The target is an RNA polymerase sigma factor from Clostridium, or possibly a single domain of it. The site is a helical surface where hydrophobic side chains lie among acidic and other polar ones.

Target sequence: MLERIFNFGKMEENEFLELLDGRLKILYKIAYSYFNEGNNAKDAVQDAVTTAYKNIHKIKDKKKFNSWITTILVNRCREILRRNKIINFQPYDAKVIDIRLLNEGKYAYDYEKVENKIYLINLLNKIDEKYKDVIRLKYFGDYTLVEISIILDIPLGTVKSRLNFAIKRLRELSEVNNNAL

Starting design, a 92-residue minibinder: MSDFRELAREIREFLRNIDRADRREIIEFARRVYRELQDRLSRGDSSNKIFIFYVMFQAFLDDPEVSPEALREFARRILRLLLRYLERAEAR

Computed backbone of the complex, before any changes:
Amino acid sequence: MLERIFNFGKMEENEFLELLDGRLKILYKIAYSYFNEGNNAKDAVQDAVTTAYKNIHKIKDKKKFNSWITTILVNRCREILRRNKIINFQPYDAKVIDIRLLNEGKYAYDYEKVENKIYLINLLNKIDEKYKDVIRLKYFGDYTLVEISIILDIPLGTVKSRLNFAIKRLRELSEVNNNAL
Amino acid sequence: MSDFRELAREIREFLRNIDRADRREIIEFARRVYRELQDRLSRGDSSNKIFIFYVMFQAFLDDPEVSPEALREFARRILRLLLRYLERAEAR
Repeated sequence: MLERIFNFGKMEENEFLELLDGRLKILYKIAYSYFNEGNNAKDAVQDAVTTAYKNIHKIKDKKKFNSWITTILVNRCREILRRNKIINFQPYDAKVIDIRLLNEGKYAYDYEKVENKIYLINLLNKIDEKYKDVIRLKYFGDYTLVEISIILDIPLGTVKSRLNFAIKRLRELSEVNNNAL
Repeated sequence: MSDFRELAREIREFLRNIDRADRREIIEFARRVYRELQDRLSRGDSSNKIFIFYVMFQAFLDDPEVSPEALREFARRILRLLLRYLERAEAR
């Protein structure tokens, strides 16, 4: 093998295409959980995919692709939120779903599932920032606690405690609104 | 470019001649492909793979490689990938 000459183990464009195709729906779910609307979510995903593609040669363990690109997305979503708060952006309460991105053949959403995600997003706006990302990754990203620990770069024990606290707070908020999670 | 057959034919022809294409020709063709992908996305009748190709071409156009050889080789790789996808989509 000519590893030293040809940068063996480097991810090729065809591998990136297939891995990303399998993850893209989840990336949109996560992005929507930050913004409660389609335009910022689409921009965040596009920016994250662009950044990942430009850095395709930096990933060394292809088994970590899902965690790797989700880290890029989370960082980008946080950057957009910071800029929007500085510009005095209004809270996102629009229930805008970009059907074109969700209805790409095999990945169409049920309308009821989308409404439940929007309701959870609105509840998330009512809890402390440090708990929101764990909830987003667990419930919109379908990641394990170990994967969340990697994505957020925090100890597994911290993931567990933050998730437990966040679930308790969301349950309390849901009871006030007479809605169960 | 109104359907996958037309786009695939144009890509096939460009790839056949890509060794003779200069920097301007490569960037102009990539821009045409990018606009076709963008148009298909705006109509809402495309797959996840069309979106990913759109991002690949956007990245290529936003920061083209300095070396003519690197530019041509990079364009060749992404155009070949897109062509394979379009040909498989036609067969279905």

The binder's third helix lies across two stretches of the target, Glu13 to Leu24 and Gln46 to Lys54, while its fourth helix reaches target Glu13, Asn14 and Tyr53. All structures and outcomes here come from computation, with nothing measured at the bench. Each step mutates the best design so far, called the template, and is compared with it.

## Step 1: Asn48Arg and Tyr54Asn

According to the structural model, Asn48Arg with Tyr54Asn greatly decreases binding. On helix 3, binder Asn48 hydrogen-bonds to the side chain and backbone of target Asp21 and rests against Leu24. Arginine keeps much of this, replacing the side-chain hydrogen bond with a salt bridge. Binder position 54 loses a faint contact with target Gln46. These modest differences do not explain so large a drop, and neither mutation is kept.

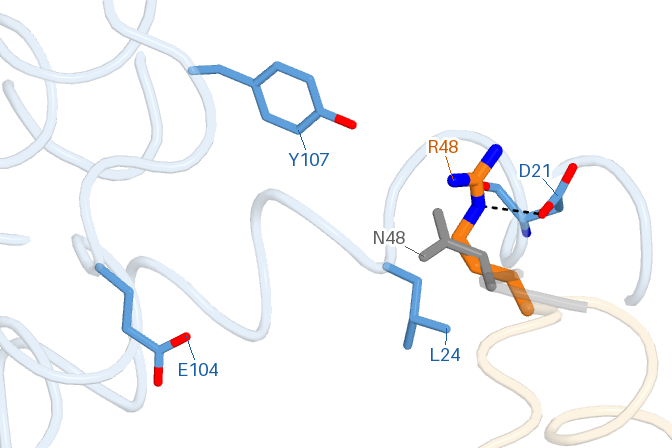
Asn48Arg, with the old side chain in gray, the new one in orange, and target Asp21, Leu24, Glu104 and Tyr107 in blue. The close-ups each come from a single predicted structure, whose polar contacts are dashed; a bond that most other predictions lack is treated as absent in the text.

## Step 2: Ile52Val and Ala59Ser

The Ile52Val and Ala59Ser mutations sharply reduce predicted affinity. In the template, binder Ile52 sits among target Phe16, Leu17, Leu20 and Asp21, and binder Ala59 meets target Tyr53 and Lys54. The mutant cannot be placed reliably on the target. A shorter side chain at 52 or a hydroxyl at 59 could each weaken the nonpolar packing of helix 3.

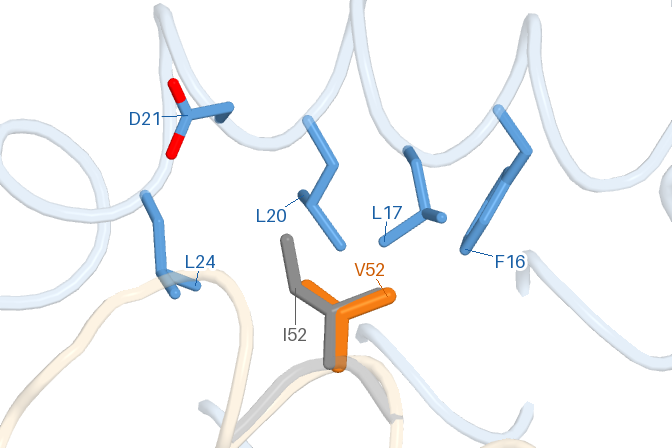
Ile52Val beside target Phe16, Leu17, Leu20, Asp21 and Leu24.

## Step 3: Asn48Phe and Phe53Ala

With Asn48Phe and Phe53Ala in place, the target is predicted to be engaged far worse than by the template. The modelled arrangement is too uncertain to read new contacts from. A phenylalanine side chain cannot supply binder Asn48's hydrogen bonds to target Asp21, and alanine at 53 lacks the ring that covers target Leu17. Either loss may matter.

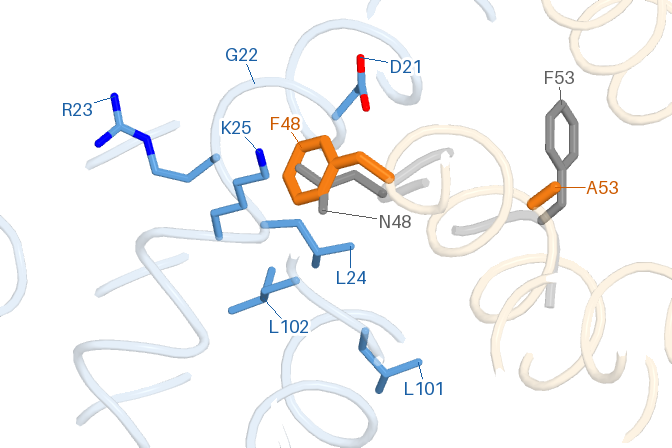
Asn48Phe and Phe53Ala with target Asp21 through Lys25, Leu101 and Leu102.

## Step 4: Phe51Trp

Carrying Phe51Trp, the modelled complex appears more stable than the template's. Binder Phe51, on helix 3, touches target Leu24 and Gln46. Tryptophan keeps both and also reaches Val45 and Val49, so the larger indole probably covers this nonpolar patch more fully. Binder Met56 loses contact with target Leu17, but the balance is positive and this design becomes the template.

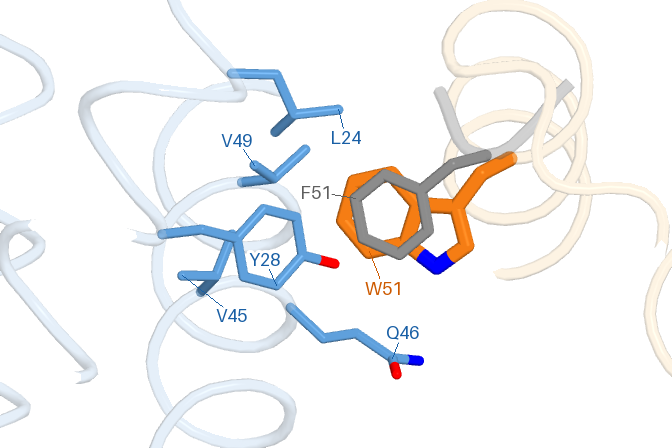
Phe51Trp among target Leu24, Tyr28, Val45, Gln46 and Val49.

## Step 5: Leu81Gln

The change is Leu81Gln, and the computed verdict is strongly destabilizing for binding. In the template, Leu81 on binder helix 4 lies against target Glu13, Asn14 and Leu17, whereas glutamine retains only Asn14. Its polar amide seems poorly suited to a spot beside the target's leucine.

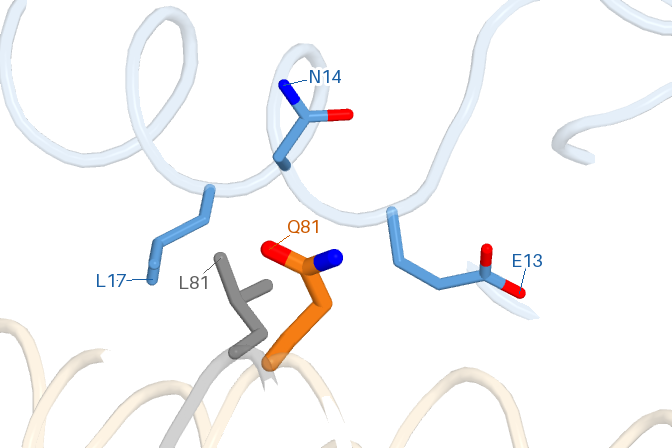
Leu81Gln facing target Glu13, Asn14 and Leu17.

## Step 6: Phe74Gln and Leu81Ala

For Phe74Gln with Leu81Ala, the predicted binding verdict is favorable. On helix 4, Gln74 only grazes target Tyr53, on which the phenylalanine leans in the template, and binder Ile78 now meets that ring. Binder Ala81 keeps target Glu13 and Asn14 but gives up Leu17. On helix 3, Val55 gains target Gln46, while Ala59 leaves target Tyr53.

Smaller side chains may let helix 4 settle differently, though neither mutation can be credited alone. Both join Trp51 in the new template.

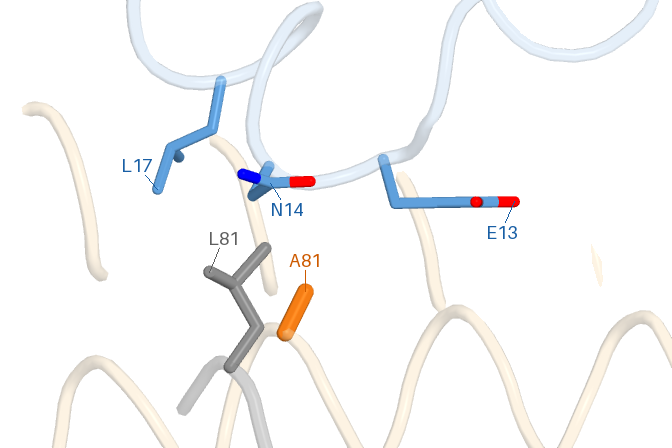
Leu81Ala next to target Glu13, Asn14 and Leu17.

## Step 7: Met56Tyr

In the structural model, Met56Tyr greatly decreases binding. Binder Met56, on helix 3, fits between target Glu13, Phe16 and Tyr53. Tyrosine keeps these neighbours and hydrogen-bonds to the target backbone at Glu13 and Leu17, and binder Ala59 regains target Tyr53. However, binder Val55, Ile78 and Ala81 lose target Gln46, Tyr53 and Glu13, respectively. The rigid ring probably disturbs packing that flexible methionine allows.

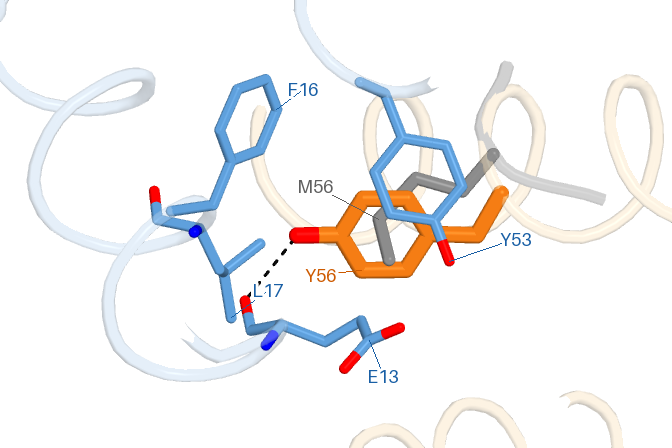
Met56Tyr among target Glu13, Phe16, Leu17 and Tyr53.

## Step 8: Lys49Tyr and Ala59Asn

The Lys49Tyr and Ala59Asn pair strongly reduces expected affinity. Tyrosine at binder position 49 stays against target Leu17 and Asp21 and hydrogen-bonds to the latter, but lysine's salt bridge to target Glu18 is gone. Binder Asn48 also loses its hydrogen bond to Asp21, and binder Ile52 its contact there. Further along helix 3, Asn59 touches target Tyr53 instead of Lys54. Disruption around the acidic residues is a plausible cause, though Asn59 may contribute.

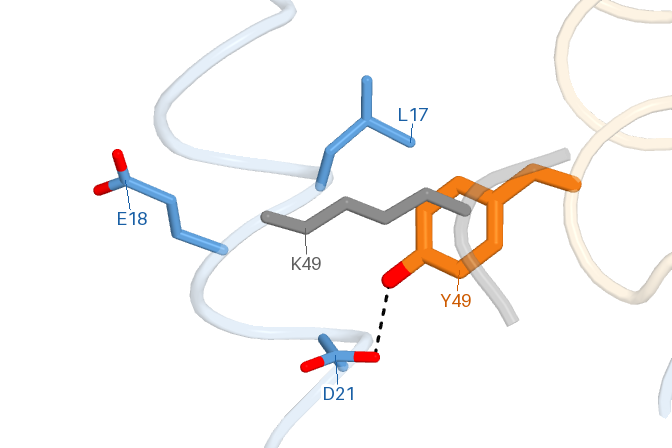
Lys49Tyr beside target Leu17, Glu18 and Asp21.

## Step 9: Arg16Ala and Met56Tyr

With Arg16Ala and Met56Tyr, modelled engagement of the target is far worse than the template's. Binder position 16, on helix 1, has no lasting target contact before or after. Tyr56 repeats the backbone hydrogen bonds and packing losses of step 7, making it the likely cause.

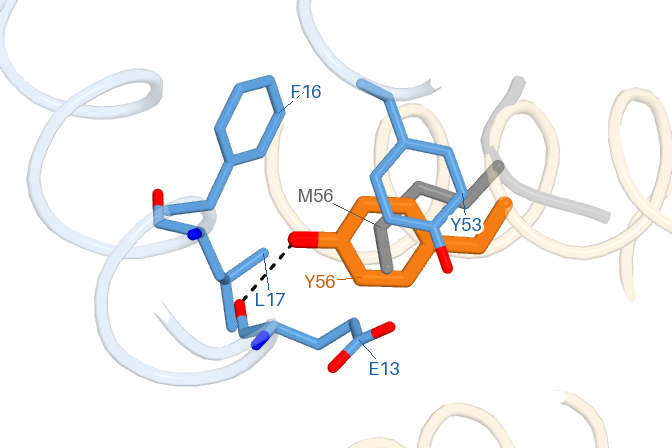
Met56Tyr with target Glu13, Phe16, Leu17 and Tyr53.

## Step 10: Ile52Trp

Carrying Ile52Trp, the complex is predicted to be far less stable than the template's. Binder Ile52 nestles against target Leu17, Leu20 and Asp21, and no dependable placement emerges for the mutant. The indole is presumably too bulky for this space, although it suits neighbouring position 51.

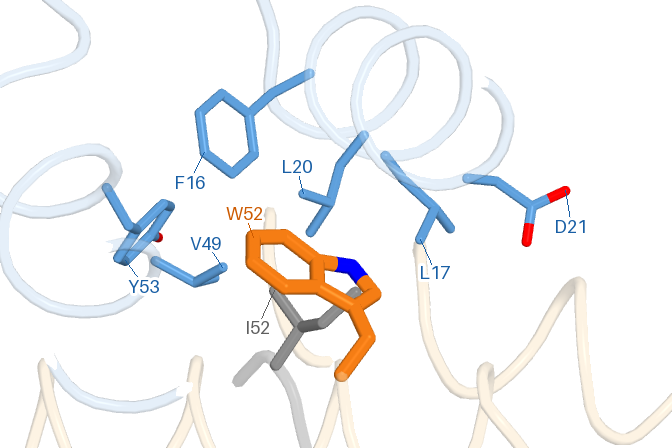
Ile52Trp with target Phe16, Leu17, Leu20, Asp21, Val49 and Tyr53.

## Step 11: Arg92Gln

The mutation is Arg92Gln, and its computed effect on binding is about neutral. This last binder residue lies in a loop and makes no persistent target contact in either form, which probably explains why its charge matters little. The template keeps arginine.

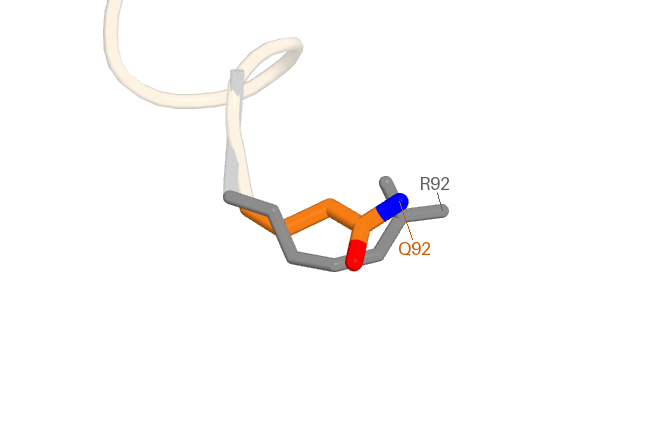
Arg92Gln, with the old binder laid onto the new pose and no target residue near enough to draw.

## Step 12: Asp39Ala and Met56Tyr

For Asp39Ala with Met56Tyr, the predicted binding verdict is strongly unfavorable. Neither aspartate nor alanine at 39, on binder helix 2, consistently touches the target. Tyr56 again bonds to the target backbone while binder Val55, Ile78 and Ala81 lose contacts, which likely accounts for the result.

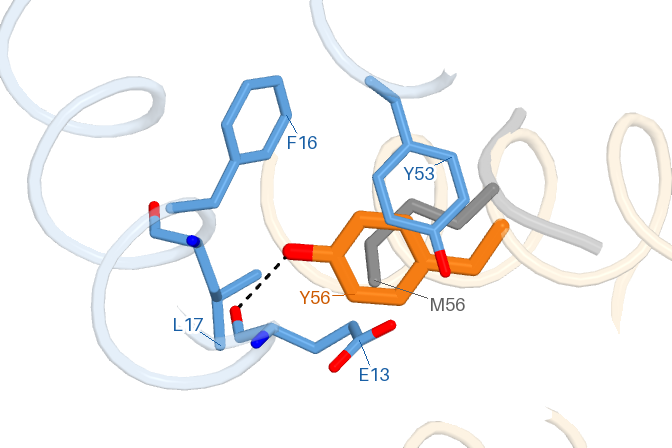
Met56Tyr near target Glu13, Phe16, Leu17 and Tyr53.

## Step 13: Tyr54His

According to the model, Tyr54His leaves binding essentially unaffected. Binder Tyr54, on helix 3, only brushes target Gln46, and histidine makes no regular contact. That light touch therefore seems dispensable. The template retains tyrosine.

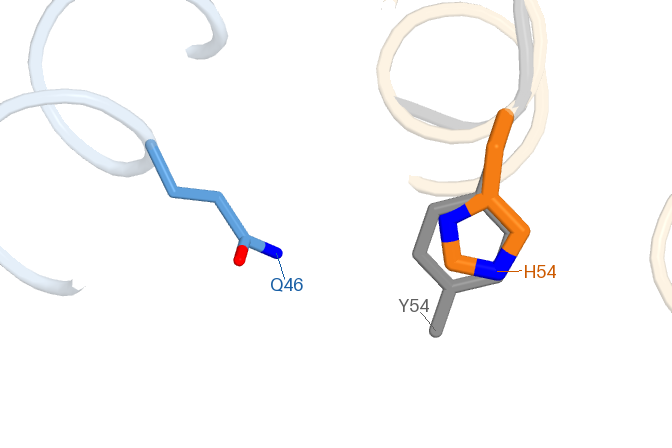
Tyr54His near target Gln46.

## Step 14: Met56Tyr and Glu73Asp

The Met56Tyr and Glu73Asp mutations reduce predicted affinity. Binder Tyr56 makes the same trade of nearby packing for backbone hydrogen bonds, while position 73 on helix 4 holds no stable target contact with either side chain. The drop is milder than with Met56Tyr alone, a difference the contacts do not explain.

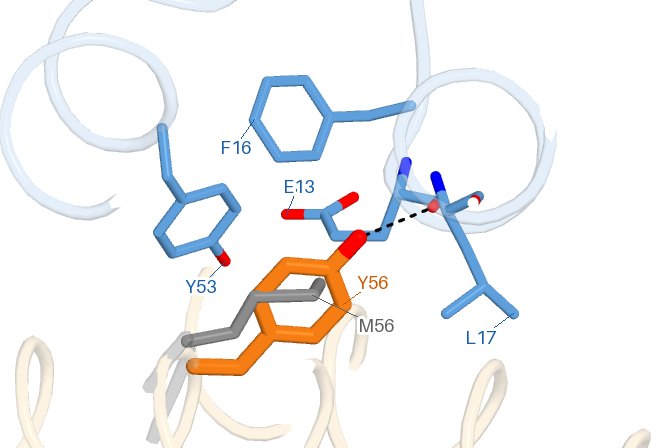
Met56Tyr alongside target Glu13, Phe16, Leu17 and Tyr53.

## Step 15: Met56Tyr and Ala59Val

With Met56Tyr and Ala59Val in place, the target is expected to be engaged far worse than by the template. Binder Tyr56 hydrogen-bonds to the backbone of target Glu13, and binder Val59 reaches target Tyr53 as well as Lys54. The binder shifts, so that its Asn48 loses the hydrogen bond to target Asp21 and contact with Leu24, and its Lys49 leaves target Leu17. Added bulk along helix 3 may lever its start out of position.

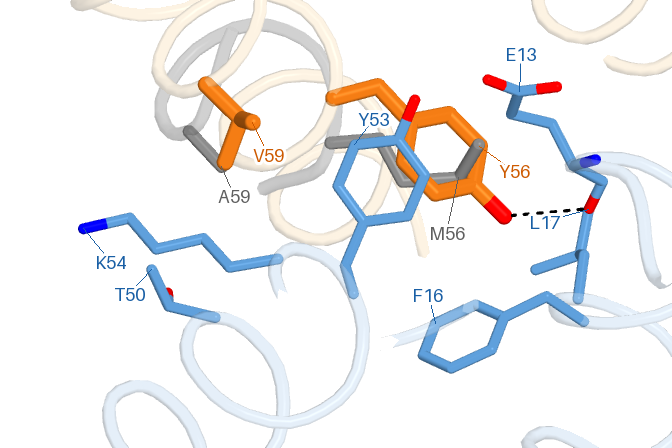
Met56Tyr and Ala59Val with target Glu13, Phe16, Leu17, Thr50, Tyr53 and Lys54.

## Final design

The best design is the template from step 6, carrying Phe51Trp, Phe74Gln and Leu81Ala. It is predicted to bind far better than the starting design, and its interface is modelled with confidence.

Final sequence: MSDFRELAREIREFLRNIDRADRREIIEFARRVYRELQDRLSRGDSSNKIWIFYVMFQAFLDDPEVSPEALREQARRILRALLRYLERAEAR

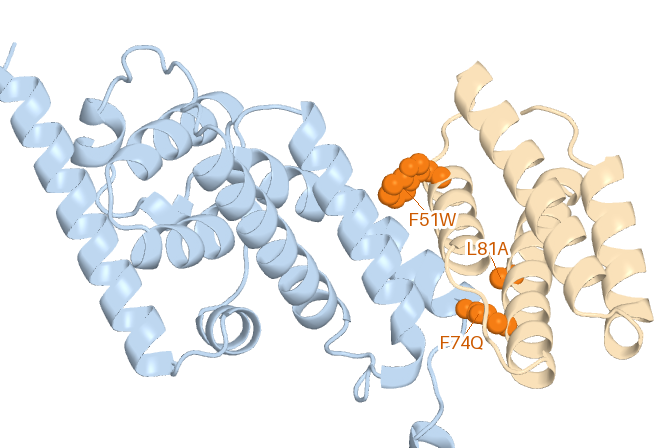
The final complex, with the target in pale blue, the binder in pale orange and the side chains that differ from the start as orange spheres.

The predictions favor a nonpolar face on binder helix 3, with each side chain sized to its place. That means a large aromatic at 51 against target Leu24 and Val49, isoleucine at 52 against target Leu17 and Leu20, and flexible methionine at 56 between target Phe16 and Tyr53. Binder Phe53, Val55 and a small Ala59 complete the face, though none is varied alone.

Around it, the favored design pairs binder Asn48, Lys49, Gln58 and Arg77 with target Asp21, Glu18, Gln46 and Glu13, respectively, through hydrogen bonds and salt bridges. On helix 4, the predictions prefer Gln74 together with Ala81, with Ile78 against target Tyr53.

They disfavor tryptophan at 52, glutamine at 81 and tyrosine at 56, despite the hydrogen bonds that tyrosine adds. Replacements at 48, 49, 53 and 59, and valine at 52, also fare poorly, but that evidence comes only from paired mutations.